The target, an ADF-H domain-containing protein: MADVSDPSIAEAYLDVRNDKSETNWLLLDYESDRSDKLKLTQTGTGGLKELQEHLDDGKASFAYVRVTFSNDEQSTREKFALVVWIGPDCKVMRRAKVSVHTADVKNVLRVYSIEVAAREKDDLREEPIILRMRKAGGASYDGI

The starting antibody Fv: VH: EVQLQESGAELMKPGASVKISCKATGYSDSGILIEWIKQRPGHSLEWIGEILVARGVAYYNEKVKGKVTFTADASSNTAYMQLSSLTSEDSAVYYCARTVIGRIYWGQGTTLTVSS VL: DIELTQSPATLSVTPGDSVSLSCRASQSVSNKLHWYQQKSHESPRLLIKYASELLSGIPSRFSGSGSGTDFTLSINSVETEDFGVYFCQQLFDLPPTFGGGTKLDIK

Computed backbone of the complex, before any changes:
Amino acid sequence: MADVSDPSIAEAYLDVRNDKSETNWLLLDYESDRSDKLKLTQTGTGGLKELQEHLDDGKASFAYVRVTFSNDEQSTREKFALVVWIGPDCKVMRRAKVSVHTADVKNVLRVYSIEVAAREKDDLREEPIILRMRKAGGASYDGI
Amino acid sequence: EVQLQESGAELMKPGASVKISCKATGYSDSGILIEWIKQRPGHSLEWIGEILVARGVAYYNEKVKGKVTFTADASSNTAYMQLSSLTSEDSAVYYCARTVIGRIYWGQGTTLTVSS
Amino acid sequence: DIELTQSPATLSVTPGDSVSLSCRASQSVSNKLHWYQQKSHESPRLLIKYASELLSGIPSRFSGSGSGTDFTLSINSVETEDFGVYFCQQLFDLPPTFGGGTKLDIK
Repeated sequence: MADVSDPSIAEAYLDVRNDKSETNWLLLDYESDRSDKLKLTQTGTGGLKELQEHLDDGKASFAYVRVTFSNDEQSTREKFALVVWIGPDCKVMRRAKVSVHTADVKNVLRVYSIEVAAREKDDLREEPIILRMRKAGGASYDGI
Repeated sequence: EVQLQESGAELMKPGASVKISCKATGYSDSGILIEWIKQRPGHSLEWIGEILVARGVAYYNEKVKGKVTFTADASSNTAYMQLSSLTSEDSAVYYCARTVIGRIYWGQGTTLTVSS
Repeated sequence: DIELTQSPATLSVTPGDSVSLSCRASQSVSNKLHWYQQKSHESPRLLIKYASELLSGIPSRFSGSGSGTDFTLSINSVETEDFGVYFCQQLFDLPPTFGGGTKLDIK
């Protein structure tokens, strides 16, 4: 079980959801290699590109990001992604716990359209993620 | 064990304001969000918004801005919802709810009746 | 806002019957669809999360299926304690929204 009780995490989650806030991502890391307690490491305003710059190849991390994109039907959409990062150098014992801990994170970060299983920083490229968000939001099967 | 206790039923006149409380007990977790949900007779549930009790930080459904104000008292682990300029459309049962460890807990509901 | 349409509005059955309740979303919500039960004079109770995941302590006669826009709650062999109103909820996008409910009544 992961401890996600730090009020800073819930506060950042509400801030990312607030469409009047410039904050559009948050990053959670474990407090230490031996702890299953999560902390709010950072928030930011630069979207997926900025978030990927803060991911550490030696860690597992969780992120929540607001993504803004144009819809073909003349509207701008904002959708949320839950990012589950497992870096390529993440230790085996940490990696083994991430799937169970993701459930605990989802109890706090509840509203999102897609979950992104990220293993390399290129998994956070904006264009593929926007395509997935459009598909999840009702793109017809024949429009894939 | 997590419990949410809401304040008692209210009978109000149009134009008045009312404040409903929700006290959380049974789990000492400071990161808990309290959600508020409205249920009018014969209607579905409507999500009003939520407040982080430890910080007093709130998020509102856009449809209720100007009607609803959330506040909190972190020392008593109590959330408050104030409704202003009451009309008959505010007559409903108001629930508070929280998610703890994969479960959602609901208060017993507060019935608000607005009549002239 | 994502609209959830539940049908039928009322379903009258005899204990022992098997039933299916429908929830249709105005756009895809992937699997972010949850089911609640509300008995008379009680607060709602979560039965199923993520379309098909039954919460611990909920009887196995309840099940959920579907993805995208079409979801079903099934009750195999209805018991007298099952009568009440059933709501679906989406957490795919803000604001969270609920369906109009299906009332399960004794025939």

HC and LC denote the antibody's heavy and light chains, and numbering is sequential along each chain shown. The HC covers a target helix running from P7 to R17 and also reaches target M1, S5, N107 and R110. The LC meets the adjoining surface, formed by target R17, K79, F80, the V111–S113 loop, A136 and G137. All structures and binding effects described here are computed, and none comes from an experiment.

Candidate 1, LC Y50K/D93G/L94R, ranks far lower than the starting design. The original residues supply a hydrogen bond from LC Y50 to target Y112, a salt bridge from LC D93 to target K79, and packing of LC L94 against target R17, F80 and V111. The variant cannot be placed reliably, so its contacts are unknown. Removing an acid and adding two basic groups near a basic surface may cause repulsion, but no single substitution can be blamed.

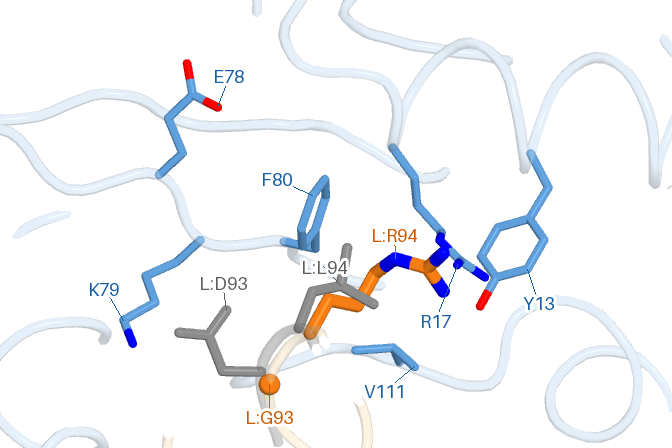
LC L94R/D93G superimposed on the earlier pose near target R17, K79, F80 and V111, with old side chains in gray, new ones in orange and target residues in blue. These views use one predicted model apiece and draw its polar contacts as dashes; the text goes by what most predictions agree on, which may be fewer bonds.

Candidate 2 carries HC R55Y alone, and predicted affinity decreases sharply. HC R55 lies against target P7 and E11, forms a hydrogen bond to target S8 and pairs with the E11 carboxylate. No dependable binding geometry emerges for the tyrosine. Its neutral ring cannot replace the salt bridge, which suggests that the charge and reach of arginine matter here.

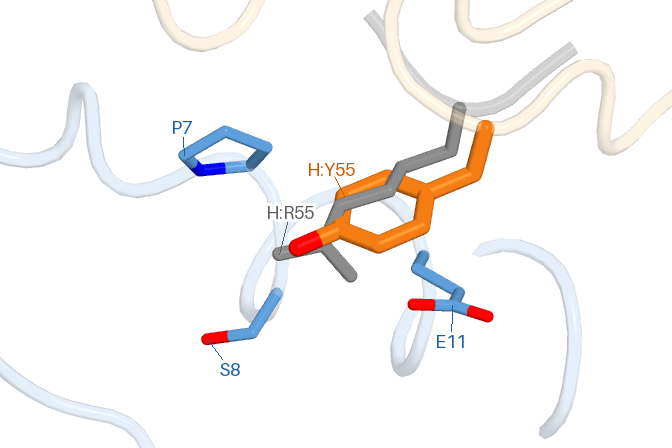
HC R55Y with target P7, S8 and E11.

Candidate 3 combines HC G31N with LC L91A/L94I and is strongly disfavored by the calculation. In the starting design, HC G31 and LC L91 make main-chain hydrogen bonds to the backbone of target S5 and Y112, respectively, while LC L94 rests against target R17, F80 and V111. The new complex is too uncertain to interpret. Altered side-chain size or branching could disturb any of these close fits.

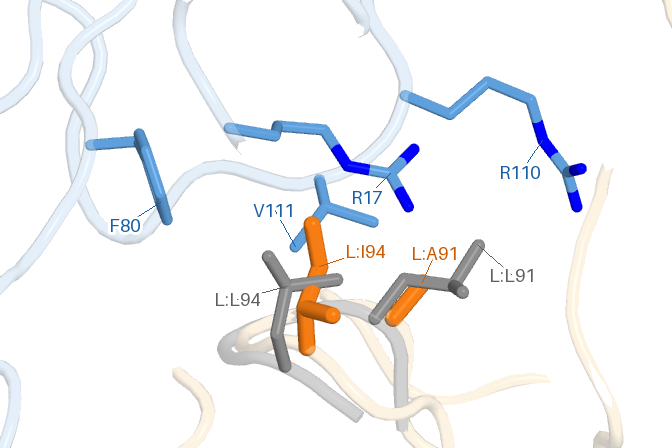
LC L91A/L94I overlaid on the earlier pose, with target R17, F80, R110 and V111.

In candidate 4, HC L33R/E35Y with LC F92L, predicted binding is greatly reduced. HC L33 originally contacts target A10 and L14, HC E35 forms a salt bridge with target R110, and LC F92 spans target S113, A136 and G137. No reliable arrangement is found for the variant. A charge on a nonpolar patch, a missing ion pair and the loss of an aromatic face are all plausible costs.

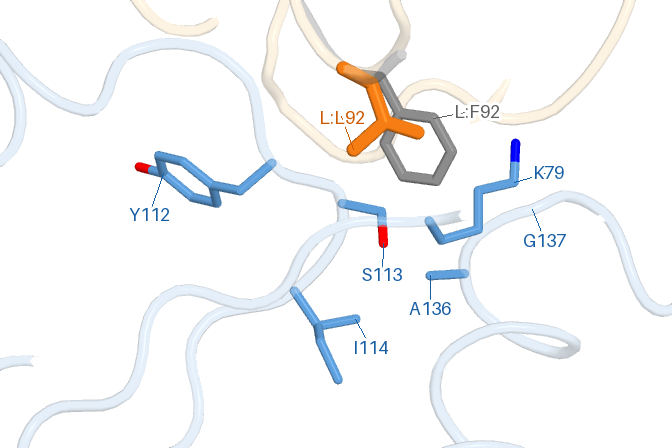
LC F92L placed on the earlier pose, with target Y112, S113, A136 and G137.

Candidate 5, LC S28W, ranks lower than the starting design. The serine hydrogen-bonds to the backbone of target A136 and touches target G137, whereas the tryptophan only leans against A136. LC K32 gains a hydrogen bond to the target Y112 backbone, but LC Y50 and L91 lose theirs to that residue, and HC D29 loses contact with target S5. The bulky ring appears to trade a specific polar contact for packing that unsettles the wider interface.

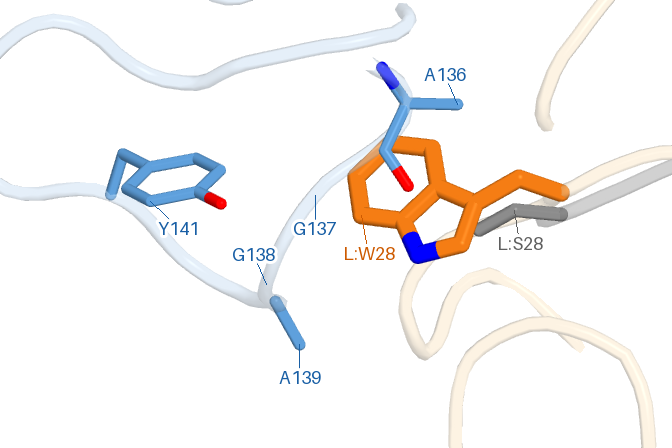
LC S28W beside target A136, G137 and G138.

Candidate 6, HC E35Y/G102Y with LC Y50L, is predicted to be highly damaging. It removes the carboxylate that pairs with target R110 and the hydroxyl that bonds to target Y112, and adds a ring where HC G102 only grazes target N107. Its own contacts cannot be established. HC E35Y also occurs in candidate 4, consistent with a need for that salt bridge, although neither candidate isolates it.

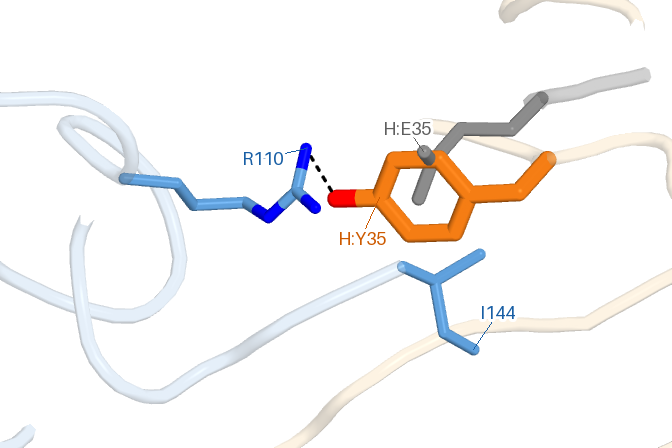
HC E35Y with target R110 and I144.

With HC G31D as its only substitution, candidate 7 shows a large decrease in predicted affinity. The glycine makes a backbone hydrogen bond with target S5, and the aspartate variant yields no trustworthy placement. Such a close main-chain approach may leave little room for a side chain, or may require a conformation that glycine adopts easily. Either explanation could also apply to HC G31N in candidate 3.

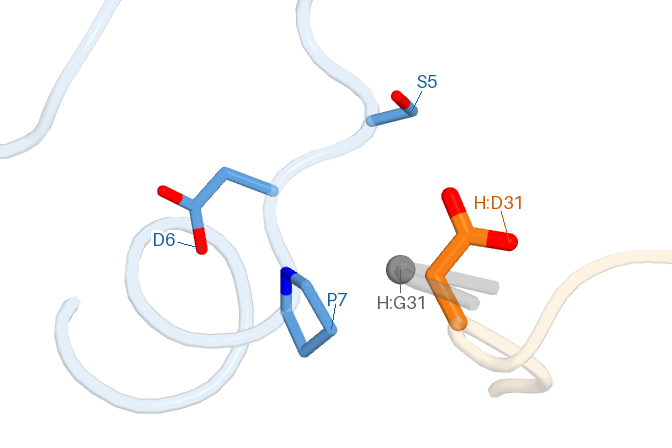
HC G31D near target S5, D6 and P7.

Candidate 8, HC Y59K, is disfavored by the calculation. The tyrosine lies against target R17, while the lysine makes only glancing contact with target L14, R17 and N18. The hydrogen bond from HC R55 to target S8 also disappears. An aromatic ring is probably a better neighbor for arginine than another positive charge.

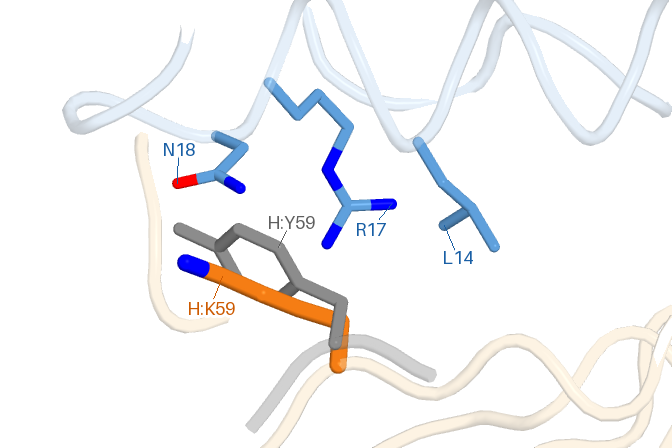
HC Y59K with target L14, R17 and N18.

Candidate 9 introduces HC I101M, and predicted binding is improved. Both side chains contact target M1 from CDR-H3, so the contacts alone do not explain the gain. The flexible, unbranched methionine may fit this nonpolar partner more comfortably. This becomes the best design so far, and HC I101M is carried forward.

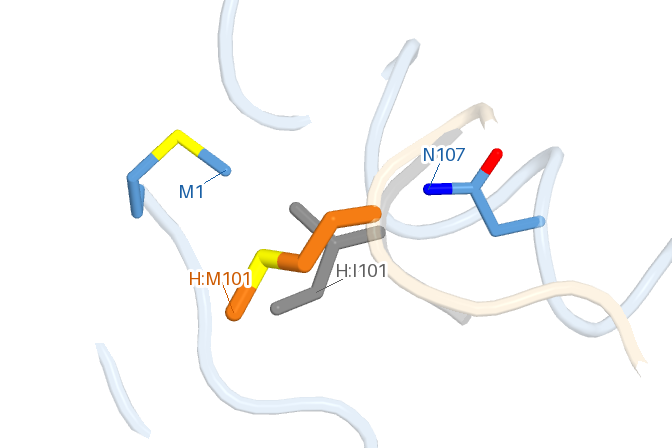
HC I101M with target M1 and N107.

Candidate 10 adds HC G102S and LC Y50R/F92I and ranks far below the best design so far. HC S102 gains a hydrogen bond to target N107. LC Y50, by now only skimming target K106 and Y112, gives way to an arginine with no persistent contact, and LC I92 keeps target S113 but loses A136 and G137. HC L33 also separates from target A10 and L14, and HC R55 from target P7. The lost packing seems to outweigh the new bond.

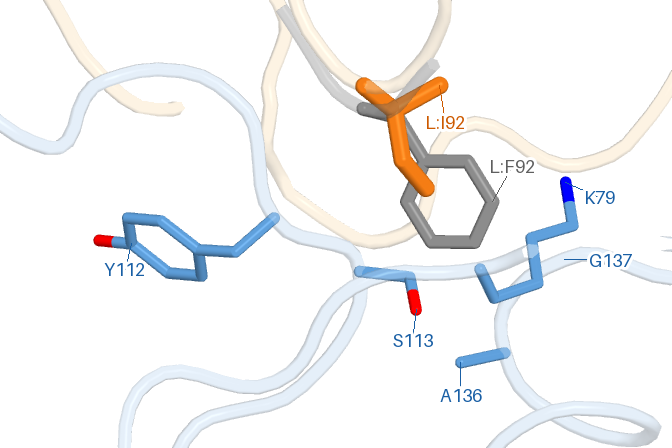
LC F92I with target Y112, S113, A136 and G137.

For candidate 11, LC F92Q, predicted affinity decreases. Glutamine touches target S113 and bonds to its backbone but no longer covers target A136 and G137. LC K32 also gains a bond to the target S113 backbone, LC S28 shifts its packing from target G137 to A136, and LC L91 loses its backbone bond to target Y112. This isolated substitution suggests that the broad phenyl ring is worth more here than added polar contacts.

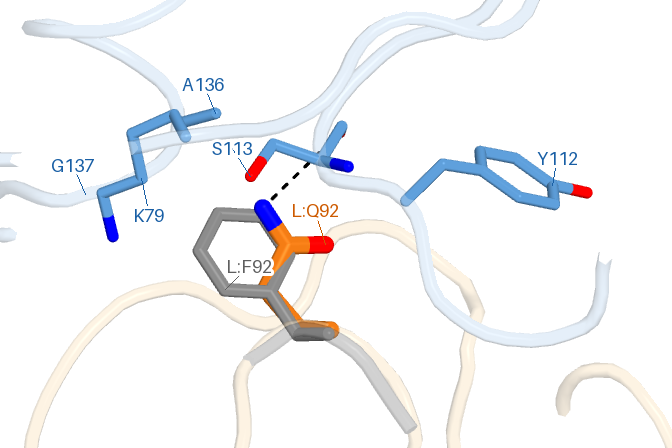
LC F92Q beside target Y112, S113, A136 and G137.

Candidate 12, HC D29Q with LC Y50S/L94T, has markedly reduced predicted binding. HC Q29 makes a backbone hydrogen bond to target S5 in place of packing, and LC S50 has no lasting contact. LC T94 hydrogen-bonds to target R17 but gives up the leucine's packing against target R17, F80 and V111. Contacts appear elsewhere with target N18, K79 and R110, while HC S30 and L33 lose target P7 and A10, respectively. Lost nonpolar contact is a plausible cause, though the substitutions cannot be separated.

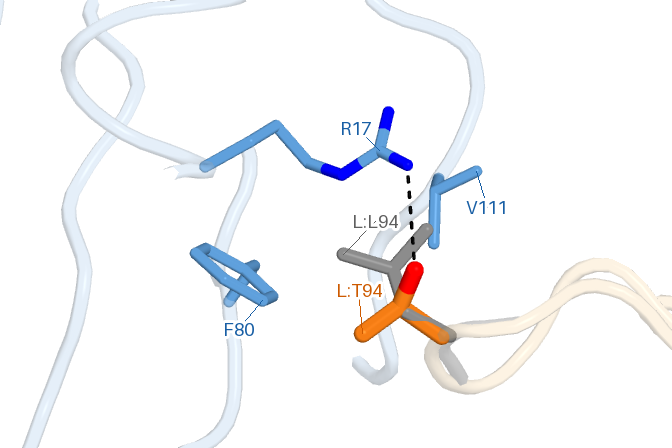
LC L94T with target R17, F80 and V111.

Candidate 13, HC S30K with LC K32Q/L94V, leaves predicted binding essentially unchanged. HC K30 touches target P7 as the serine does. LC Q32 retains contact with target Y112 and adds a hydrogen bond to its backbone, and the LC F92 backbone gains one to target S113. The shorter LC V94 keeps target R17 and V111 but no longer reaches F80. Gains and losses may cancel, and the candidate is not carried forward.

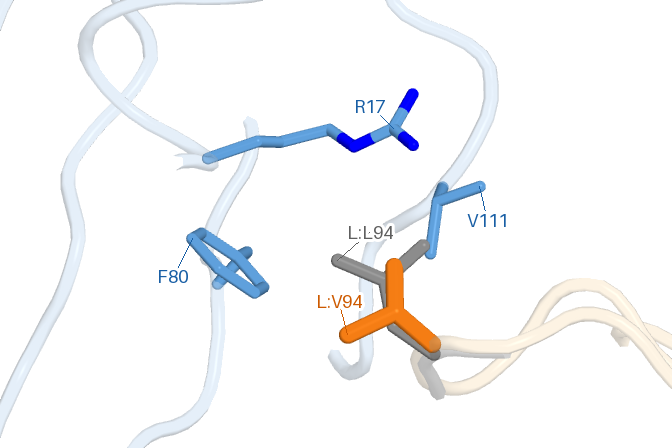
LC L94V beside target R17, F80 and V111.

Candidate 14, HC S30K with LC S30G/K32Q, ranks higher than the best design so far. HC K30 again maintains contact with target P7. LC Q32 still rests against target Y112 and now bonds to the backbone of both target R110 and Y112, while the LC F92 backbone bonds to target S113. LC position 30 stays peripheral, its faint contact moving from target S113 to A136. Neutral glutamine may suit this loop better than lysine, but the advantage over candidate 13 could come from retaining LC L94, introducing LC G30, or both. All three substitutions are carried forward.

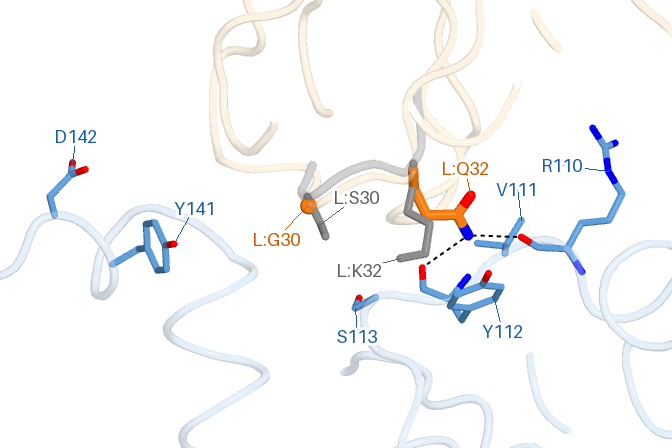
LC S30G/K32Q with target R110, V111, Y112 and S113.

Candidate 15, HC Y59N with LC F92W/P96Y, is predicted to be severely damaging. It removes the ring next to target R17, enlarges the one covering target S113, A136 and G137, and replaces a proline that lightly brushes target V111. The resulting complex cannot be modelled with confidence. Crowding or reshaping of CDR-L3 may add to the cost of losing HC Y59.

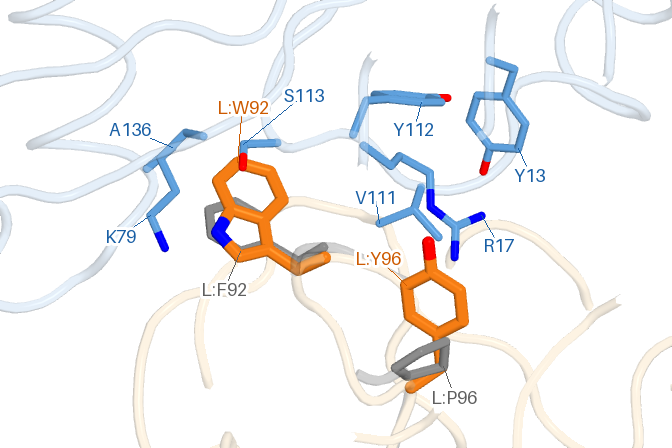
LC F92W/P96Y superimposed on the earlier pose, with target V111, Y112, S113 and A136.

The calculation strongly disfavors candidate 16, HC L52T/I104S with LC L91I. HC T52 retains target A10 and E11 but loses P7, and HC S104 lacks the isoleucine's marginal contact with target R110. LC I91 only skims the target, without the leucine's packing against R110 or backbone bond to Y112. HC R55 also loses target P7 and S8, and LC Q32 its bond to target R110. Both chains appear to loosen, and the individual contributions remain unresolved.

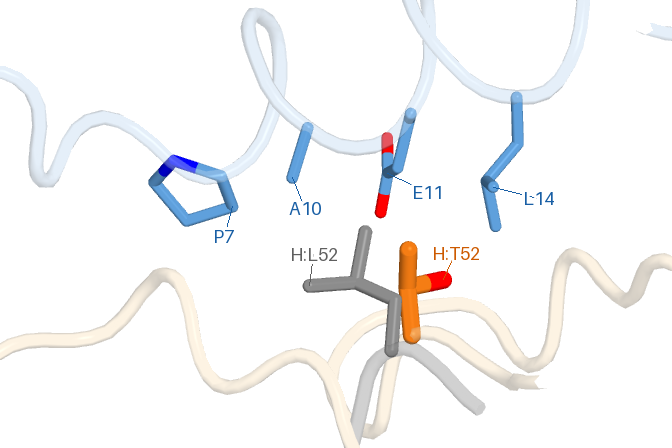
HC L52T with target P7, A10, E11 and L14.

The best design overall is candidate 14, which carries HC S30K/I101M and LC S30G/K32Q and ranks far higher than the starting design, with a confidently predicted interface.

Its sequence: VH: EVQLQESGAELMKPGASVKISCKATGYSDKGILIEWIKQRPGHSLEWIGEILVARGVAYYNEKVKGKVTFTADASSNTAYMQLSSLTSEDSAVYYCARTVMGRIYWGQGTTLTVSS VL: DIELTQSPATLSVTPGDSVSLSCRASQSVGNQLHWYQQKSHESPRLLIKYASELLSGIPSRFSGSGSGTDFTLSINSVETEDFGVYFCQQLFDLPPTFGGGTKLDIK

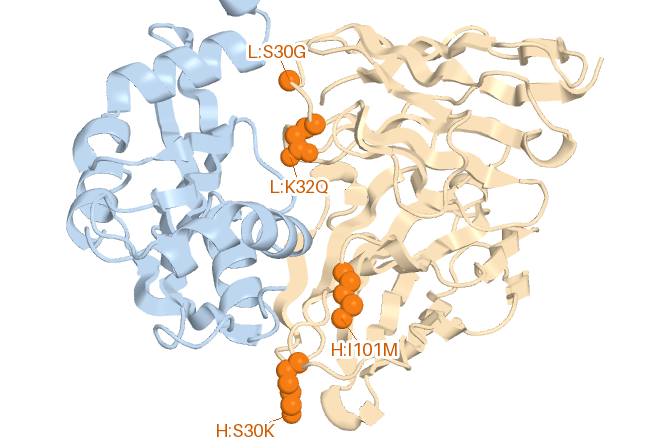
The whole final complex, with the target in pale blue, the antibody in pale orange and side chains that differ from the start as orange spheres.

Along the target P7–R17 helix, the predictions favor leucines at HC 33 and 52, arginine at HC 55 opposite target E11, and an aromatic ring at HC 59 beside target R17. They also favor glycine at HC 31 and methionine at HC 101, next to target S5 and M1, respectively. The best design keeps acids at HC 35, HC 50 and LC 93 for target R110, R17 and K79, although neither these acids nor the leucines are tested individually.

On the LC side, the predictions favor a small hydrogen-bonding residue at 28, phenylalanine at 92, leucine at 91 and 94, and glutamine at 32 to engage the target R110–Y112 backbone, the last supported only together with HC K30 and LC G30. They argue against bulk at close backbone approaches, added positive charge beside target R17, and trading nonpolar packing for new hydrogen bonds. Extra hydrogen bonds accompany improved predicted binding here only when the existing packing is preserved.